# Side-chain swaps in a minibinder against Lachnospiraceae acylphosphatase

The target is acylphosphatase from Lachnospiraceae.

Target sequence: MNKKIRRRFCFKGHVQGVGFRYKTYYLAQKYNVTGWVQNEFDGSVTSEVQGDEVSVDLILQALFNDRYIRIDDMETKALPLEENERGFAMRN

Starting binder: MTVRIRRAEMDSETAKREYRRLAEKGKLSLTVGVAFIQFSRDDPELYEYFKRRYEEARRRRRRRRR

Predicted starting complex, target first:
Amino acid sequence: MNKKIRRRFCFKGHVQGVGFRYKTYYLAQKYNVTGWVQNEFDGSVTSEVQGDEVSVDLILQALFNDRYIRIDDMETKALPLEENERGFAMRN
Amino acid sequence: MTVRIRRAEMDSETAKREYRRLAEKGKLSLTVGVAFIQFSRDDPELYEYFKRRYEEARRRRRRRRR
């Protein structure tokens, strides 16, 4: 069983208006990952993702491989786990 | 700590040096490895360099799990 992790992301590029949040939500359901994704006023997308390290990695690969999403800049930071978190939310 | 990877900074020697620097500092997660692979995909040599190292790291994590 892989270690459970939590990471914060900030993605920049052509990441809003291209289905990024919906795809992240879909992938989170598929890989049983919790957290949230949110459009930011400055055009970036931020997200916190918690789950199995390989599952988180597969979500990232799928986002990078999407036909319409173009990620040009990624920040990431390890976070403490949220013990009681359930589900994955698309925030505004 | 926060790690930032940018597509605009993916030239061969700078990218390899940054990759090694992050590894030495213990900041080279699978997540960071994915970004290096994806941002280097227009440079076949660099892409293969990061892809191979990522796959090795992923195998090491699987072998350590029980």

Every structure and outcome here is a computed prediction, with no binding measurements behind it.

## 1. Threonine 31 to aspartate

Binder Thr31, in helix 2, rests against the target's Arg7, Phe9 and Leu60. The predicted binding call for aspartate here is a gain, and this mutant becomes the working design.

Asp31 keeps the Phe9 contact, forms a salt bridge with target Arg7 and hydrogen-bonds to target Thr76. Giving that arginine a negative partner probably explains the improvement.

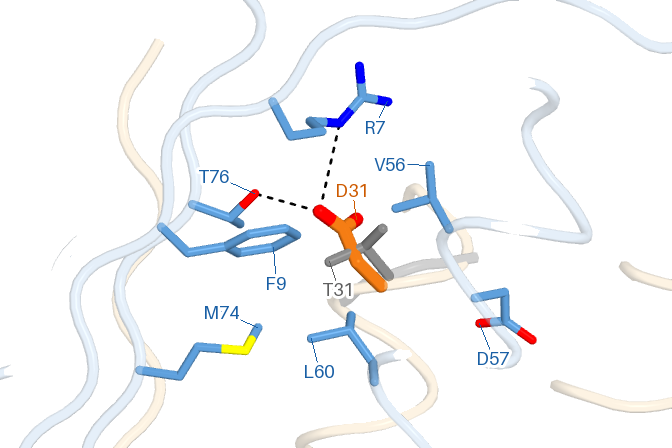
Threonine 31 (gray) to aspartate (orange), with target residues including Arg7, Phe9 and Thr76 in blue. Throughout, dashed lines are the polar contacts of just the one model drawn; the description keeps to bonds found in a majority of the models.

## 2. Phenylalanine 39 to glutamine

Further along helix 2, Phe39 lies against target Phe64, Ile71, Asp72 and Asp73. The glutamine mutant is predicted to bind far less avidly than the working design and is dropped.

No reliable bound arrangement emerges. A polar amide is probably a poor substitute for a hydrophobic ring beside Phe64.

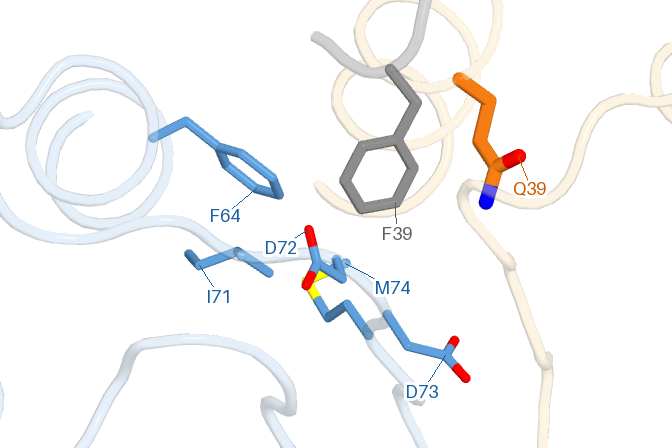
Phenylalanine 39 to glutamine, with target Phe64 and Ile71 through Met74.

## 3. Arginine 4 to aspartate, serine 29 to glycine

Arg4, on the binder's strand, forms a salt bridge with target Asp73, touches Glu75 and sits near the like-charged Lys12. Loop residue Ser29 only grazes target Arg7. Introducing both swaps is expected to lower binding sharply, so neither stays.

The mutant cannot be placed with confidence. Aspartate may be repelled by the two target acids, though glycine could also loosen the loop.

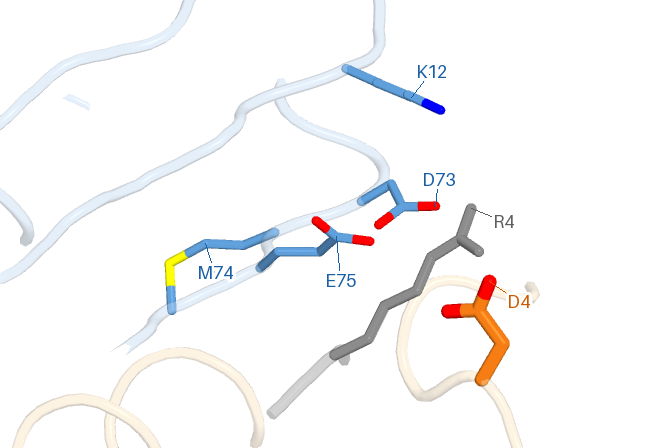
Arginine 4 to aspartate, laid onto the earlier pose beside target Lys12, Asp73 and Glu75.

## 4. Valine 3 to isoleucine, valine 34 to leucine, phenylalanine 39 to leucine, arginine 65 to alanine

Strand residue Val3 pairs its backbone with target Thr76. In helix 2, Val34 touches target Gln61 and Phe64, and Phe39 meets Phe64 and Ile71 through Asp73. Arg65, in helix 3, touches target Met1. The computed call is a gain, and all four swaps carry forward.

Ile3 keeps the backbone bond, Leu34 additionally reaches target Leu60, and Leu39 retains Phe64 and Asp72. Ala65 touches target Met1 and Asn2, with a backbone bond to the former. Fuller hydrophobic packing by Leu34 is plausible, but no single swap can take the credit.

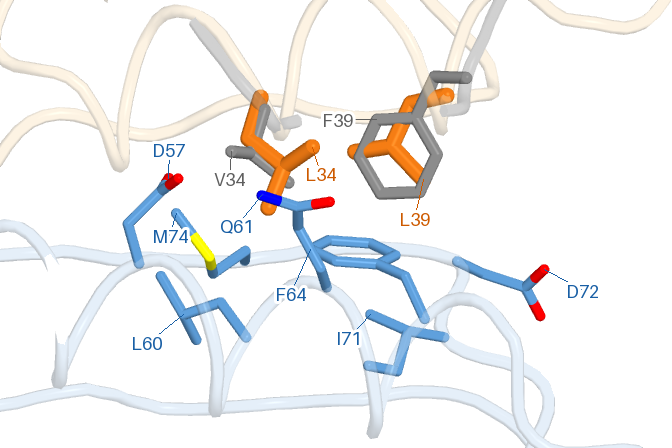
Phenylalanine 39 and valine 34 to leucine, with target residues including Leu60, Gln61 and Phe64.

## 5. Alanine 35 to leucine

Ala35 in helix 2 sits against target Met74. The leucine mutant is predicted to bind much less avidly than the working design, so alanine stays.

There is no dependable model of this complex. The space against Met74 probably fits a methyl group and little more.

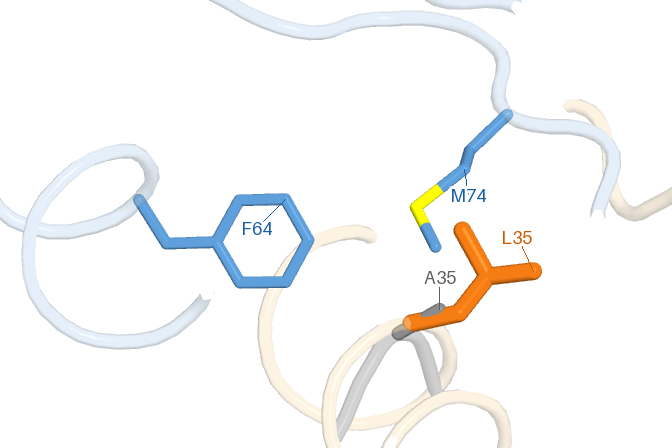
Alanine 35 to leucine, with target Phe64 and Met74.

## 6. Isoleucine 3 to serine, arginine 4 to asparagine, leucine 34 to glutamine, alanine 65 to leucine

Ile3 bonds to the target backbone at Thr76, and Arg4 pairs with target Glu75. Leu34 covers target Leu60, Gln61 and Phe64, while Ala65 meets target Met1 and Asn2. Introducing this set is expected to lower binding greatly, and it is discarded.

Ser3 preserves the backbone bond, but Asn4 trades the salt bridge for a hydrogen bond, Gln34 holds only Gln61, and Leu65 hardly reaches the target. Lost hydrophobic contact and lost charge pairing may both contribute.

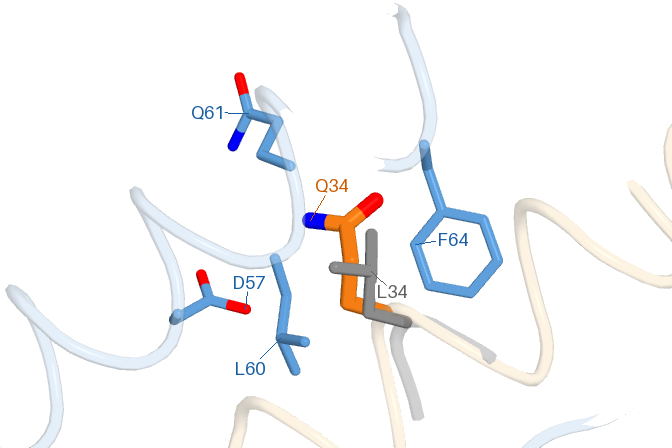
Leucine 34 to glutamine, with target Asp57, Leu60, Gln61 and Phe64.

## 7. Isoleucine 5 to serine, arginine 6 to methionine, leucine 30 to tyrosine, leucine 39 to serine

On the strand, Ile5 shares a backbone bond with target Met74, and Arg6 touches target Asp73. In helix 2, Leu30 meets target Glu53 and Asp57, and Leu39 meets target Phe64 and Asp72. The predicted call is a large loss, and the working design stands.

No trustworthy pose results. Replacing two hydrophobic residues with serine could weaken the interface or the fold, but the four effects cannot be separated.

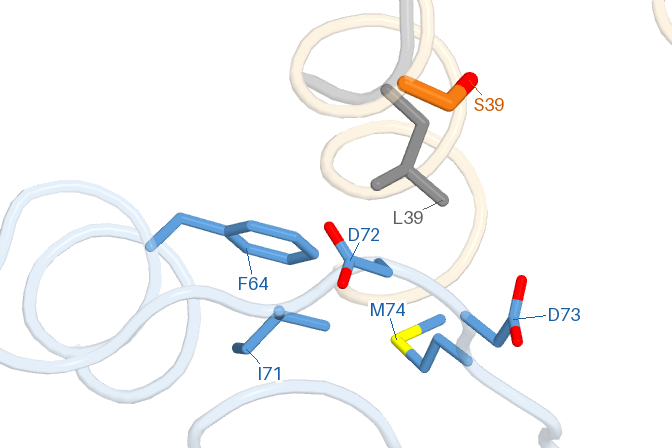
Leucine 39 to serine, laid onto the earlier pose near target Phe64 and Asp72.

## 8. Leucine 39 to arginine

This time Leu39, against target Phe64 and Asp72, changes alone. The arginine mutant is expected to bind far less avidly than the working design and is set aside.

Despite the nearby target aspartates, no convincing complex forms in the model. As with glutamine, this suggests that the position needs a hydrophobic side chain.

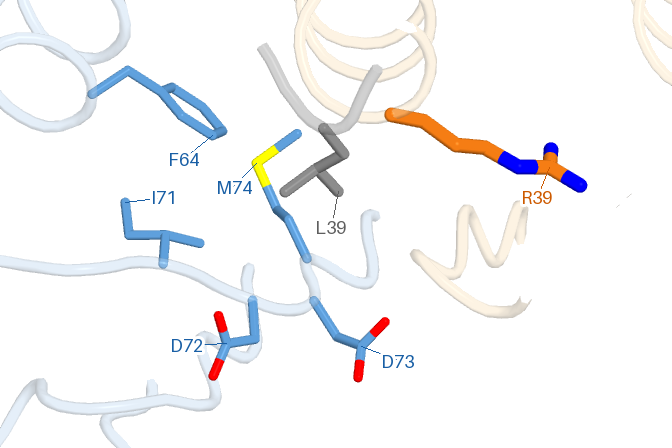
Leucine 39 to arginine, with target Phe64 and Ile71 through Met74.

## 9. Serine 12 to proline, arginine 61 to valine

Ser12 in helix 1 has no lasting target contact, while Arg61 in helix 3 forms a salt bridge with target Glu53. Introducing the pair is predicted to raise binding, and both join the working design.

Pro12 stays off the interface, and Val61 touches Glu53 without the charge pair. Binder Arg7 picks up a hydrogen bond to the backbone of target Ile71. These contacts do not clearly explain the gain, though proline might steady the start of its helix.

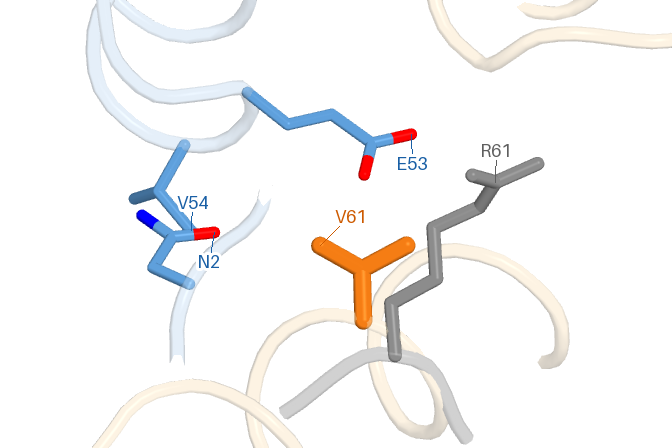
Arginine 61 to valine, with target Asn2, Glu53 and Val54.

## 10. Methionine 1 to glutamate, serine 29 to threonine, glutamine 38 to methionine, alanine 65 to isoleucine

Binder Met1 brushes target Thr76 and Lys77, and Ser29 skims target Arg7. Gln38 in helix 2 leans on target Phe64, and Ala65 on target Asn2. The computed call is essentially no change, so none is kept.

Glu1 and Thr29 remain marginal, Met38 keeps Phe64, and Ile65 adds target Met1. Binder Arg41 gains a hydrogen bond to Phe64's backbone, but these additions apparently count for little.

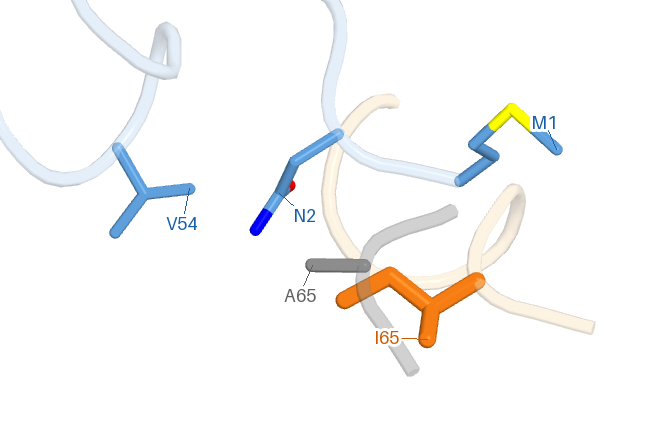
Alanine 65 to isoleucine, with target Met1, Asn2 and Val54.

## 11. Glutamate 18 to arginine, glutamine 38 to methionine

Glu18 in helix 1 makes no persistent target contact, and Gln38 touches target Phe64. This mutant is predicted to bind about as well as the working design, which is retained.

Arg18 finds no partner, Met38 keeps Phe64, and the bond from binder Arg41 reappears. Either glutamine or methionine seems able to cover this side of the ring.

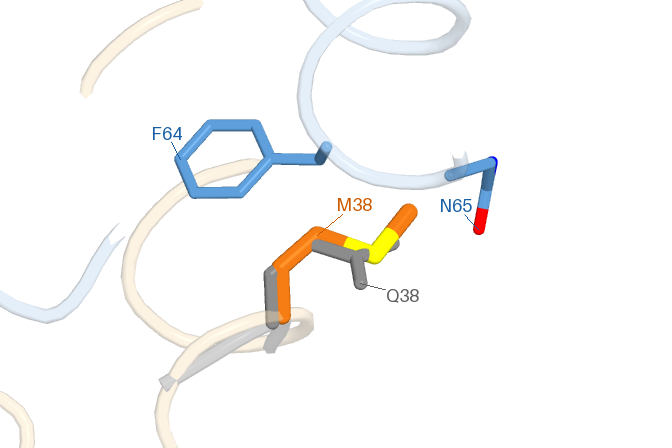
Glutamine 38 to methionine, with target Phe64 and Asn65.

## 12. Isoleucine 37 to alanine

Ile37 belongs to helix 2 but has no consistent contact with the target. Introducing alanine is expected to raise binding, and the swap carries forward.

Ala37 does not engage the target either, but neighbouring Gln38 gains a hydrogen bond to target Asn65. The effect is presumably indirect, perhaps because a smaller side chain lets the helix settle differently.

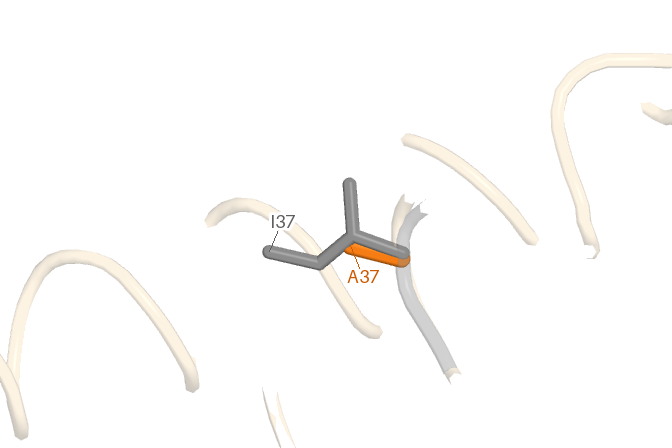
Isoleucine 37 to alanine, with no target residue close enough to draw.

## 13. Arginine 7 to histidine, tyrosine 54 to arginine

Binder Arg7, just past the strand, bonds to the target backbone at Ile71 and Asp72 and forms a salt bridge with Asp72. Tyr54 in helix 3 hydrogen-bonds to target Asp57 and Gln61. The predicted call is a large loss, and both swaps are dropped.

The binder adopts a different pose. Arg54 pairs with Asp57 and touches target Val54 and Leu58, but His7 holds nothing steadily. Losing the arginine anchor may outweigh the new salt bridge.

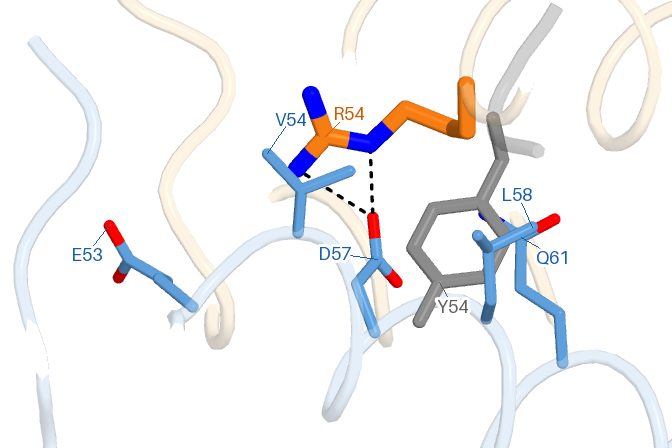
Tyrosine 54 to arginine, with the old binder laid onto the new pose near target Val54, Asp57 and Leu58.

## 14. Arginine 6 to glutamate, arginine 7 to tyrosine

Binder Arg6 lies against target Asp73, and binder Arg7 grips target Ile71 and Asp72. The double mutant is predicted to bind far less avidly than the working design and is not kept.

The pose changes, and neither new residue maintains a target contact. Removing two positive charges and adding a negative one probably suits this acidic stretch badly.

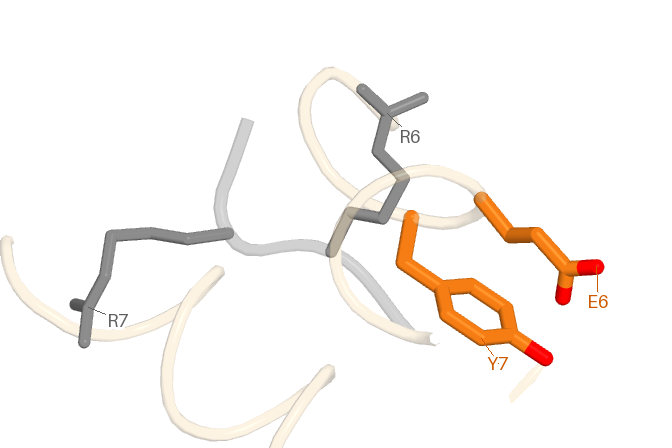
Arginine 7 to tyrosine and arginine 6 to glutamate, with the old binder laid onto the new pose and no target residue close enough to draw.

## 15. Arginine 7 to glutamate, alanine 35 to isoleucine

Binder Arg7 holds target Ile71 and Asp72, while Ala35 faces target Met74. Introducing these swaps is expected to lower binding steeply, so the working design stands.

The mutant has no reliable placement. Repulsion from Asp72 and crowding at Met74 are both plausible, the latter echoing the leucine swap at position 35.

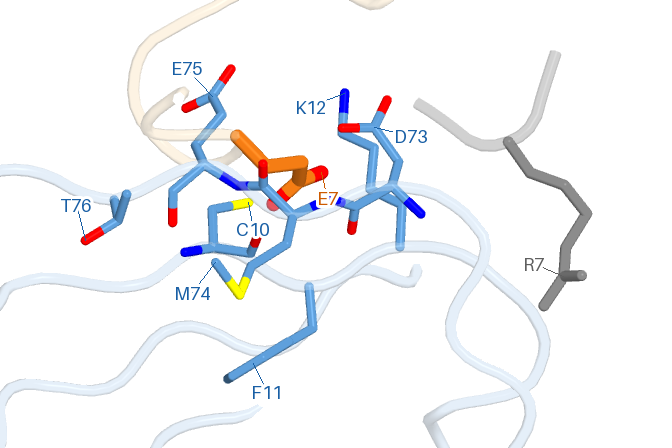
Arginine 7 to glutamate, laid onto the earlier pose, with target residues including Lys12, Asp73 and Glu75.

## 16. Methionine 1 to glutamate

Binder Met1 makes only glancing contact with target Thr76 and Lys77. The computed call for glutamate alone is no real change, and methionine stays.

Glu1 is just as peripheral and forms no salt bridge with Lys77, perhaps because the chain end is too mobile.

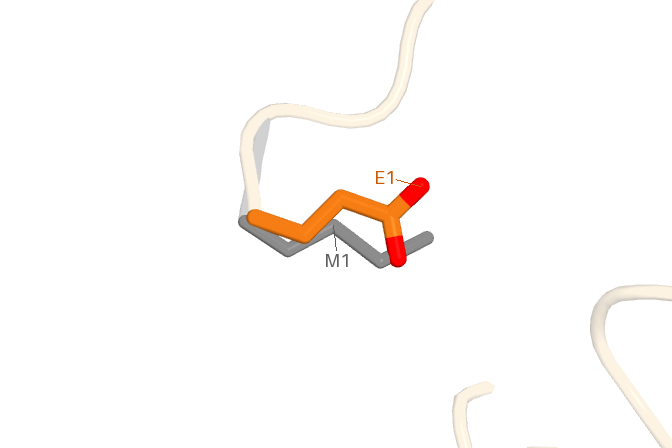
Methionine 1 to glutamate, with no target residue near enough to show.

## 17. Valine 61 to isoleucine

Val61 in helix 3 touches target Glu53. The isoleucine mutant is predicted to bind about as well as the working design, so valine remains.

Ile61 makes the same contact, suggesting that the extra carbon finds nothing useful to cover.

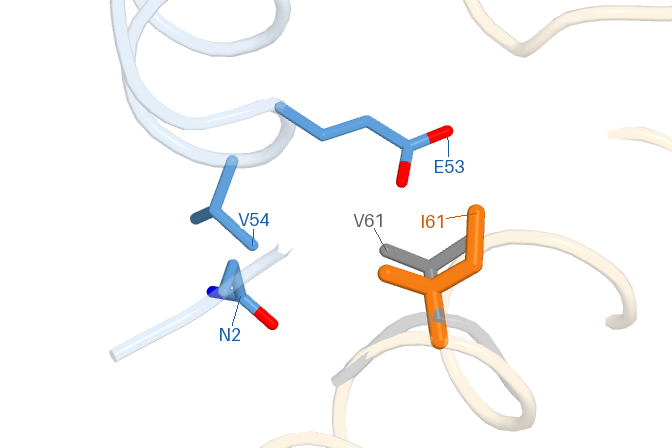
Valine 61 to isoleucine, with target Asn2, Glu53 and Val54.

## 18. Tyrosine 54 to histidine

Binder Tyr54 hydrogen-bonds to target Asp57 and Gln61. Introducing histidine is expected to leave binding intact, and the working design keeps tyrosine.

His54 holds Asp57, while binder Arg58 takes over the bond to Gln61, which may compensate. Binder Arg4 loses its salt bridge to target Glu75, and Gln38 its bond to target Asn65, without evident net cost.

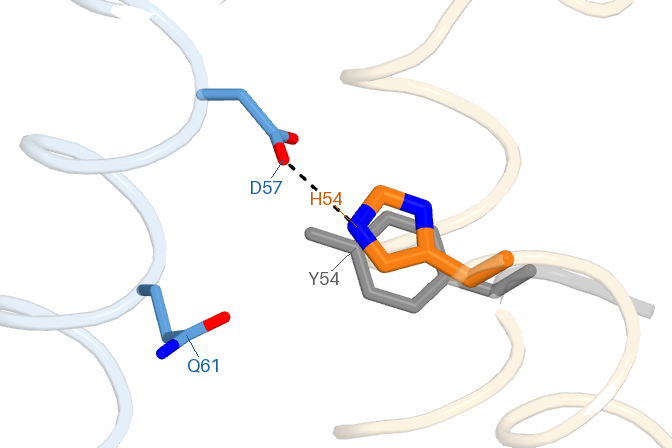
Tyrosine 54 to histidine, with target Asp57 and Gln61.

## 19. Arginine 4 to glutamate, aspartate 31 to glutamate, glutamine 38 to arginine, arginine 41 to lysine

Arg4 pairs with target Asp73 and Glu75, and Asp31 engages target Arg7, Phe9 and Thr76. Gln38 meets target Phe64 and Asn65, the latter also grazed by binder loop residue Arg41. The predicted call is a large loss, and none carries forward.

Without a credible pose, the cause is uncertain. Charge reversal at position 4 is a suspect, as in mutant 3, and the longer Glu31 may also fit poorly.

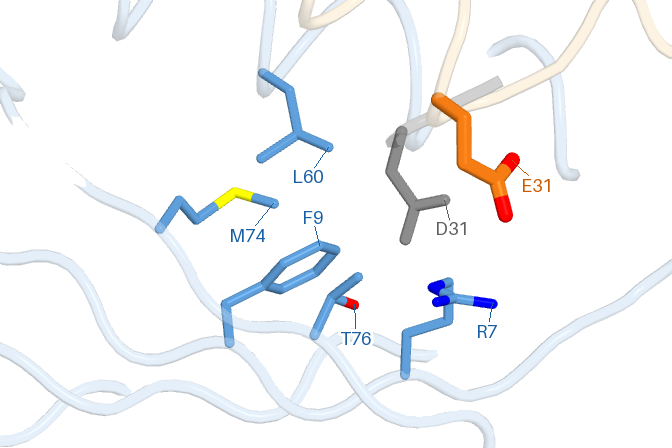
Aspartate 31 to glutamate, with target residues including Arg7, Phe9 and Thr76.

## What this target wants from a binder

The best design is mutant 12, predicted to bind far better than the start. It carries Ile3, Pro12, Asp31, Leu34, Ala37, Leu39, Val61 and Ala65.

Final binder: MTIRIRRAEMDPETAKREYRRLAEKGKLSLDVGLAFAQLSRDDPELYEYFKRRYEEARRRVRRRAR

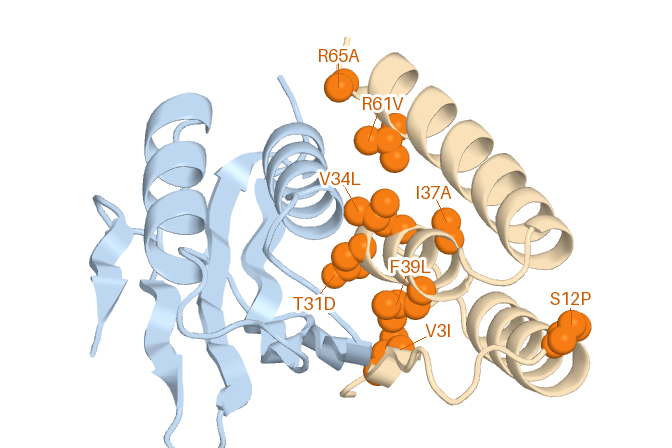
The final complex, with the target pale blue, the binder pale orange and side chains that differ from the start as orange spheres.

The predictions favor a binder whose residues 3, 5 and 7 pair backbone to backbone with target Thr76, Met74 and Asp72. That target edge is acidic, and arginines at binder positions 4 and 7 complement it. Every mutant replacing either arginine fares much worse, although each also carries other swaps.

In helix 2, they favor aspartate at 31 to meet target Arg7 and Thr76, hydrophobic side chains such as leucine at 34 and 39 around target Phe64, and a small residue at 35 against target Met74. Alanine at 37 appears to help indirectly. Helix 3 seems more forgiving, accepting tyrosine or histidine at 54 to bond with target Asp57, and valine or isoleucine at 61.

The predictions argue most directly against polar or charged residues at binder position 39 and bulk at 35. The combined swaps also suggest avoiding a polar residue at 34 and acids at 4, 6 and 7.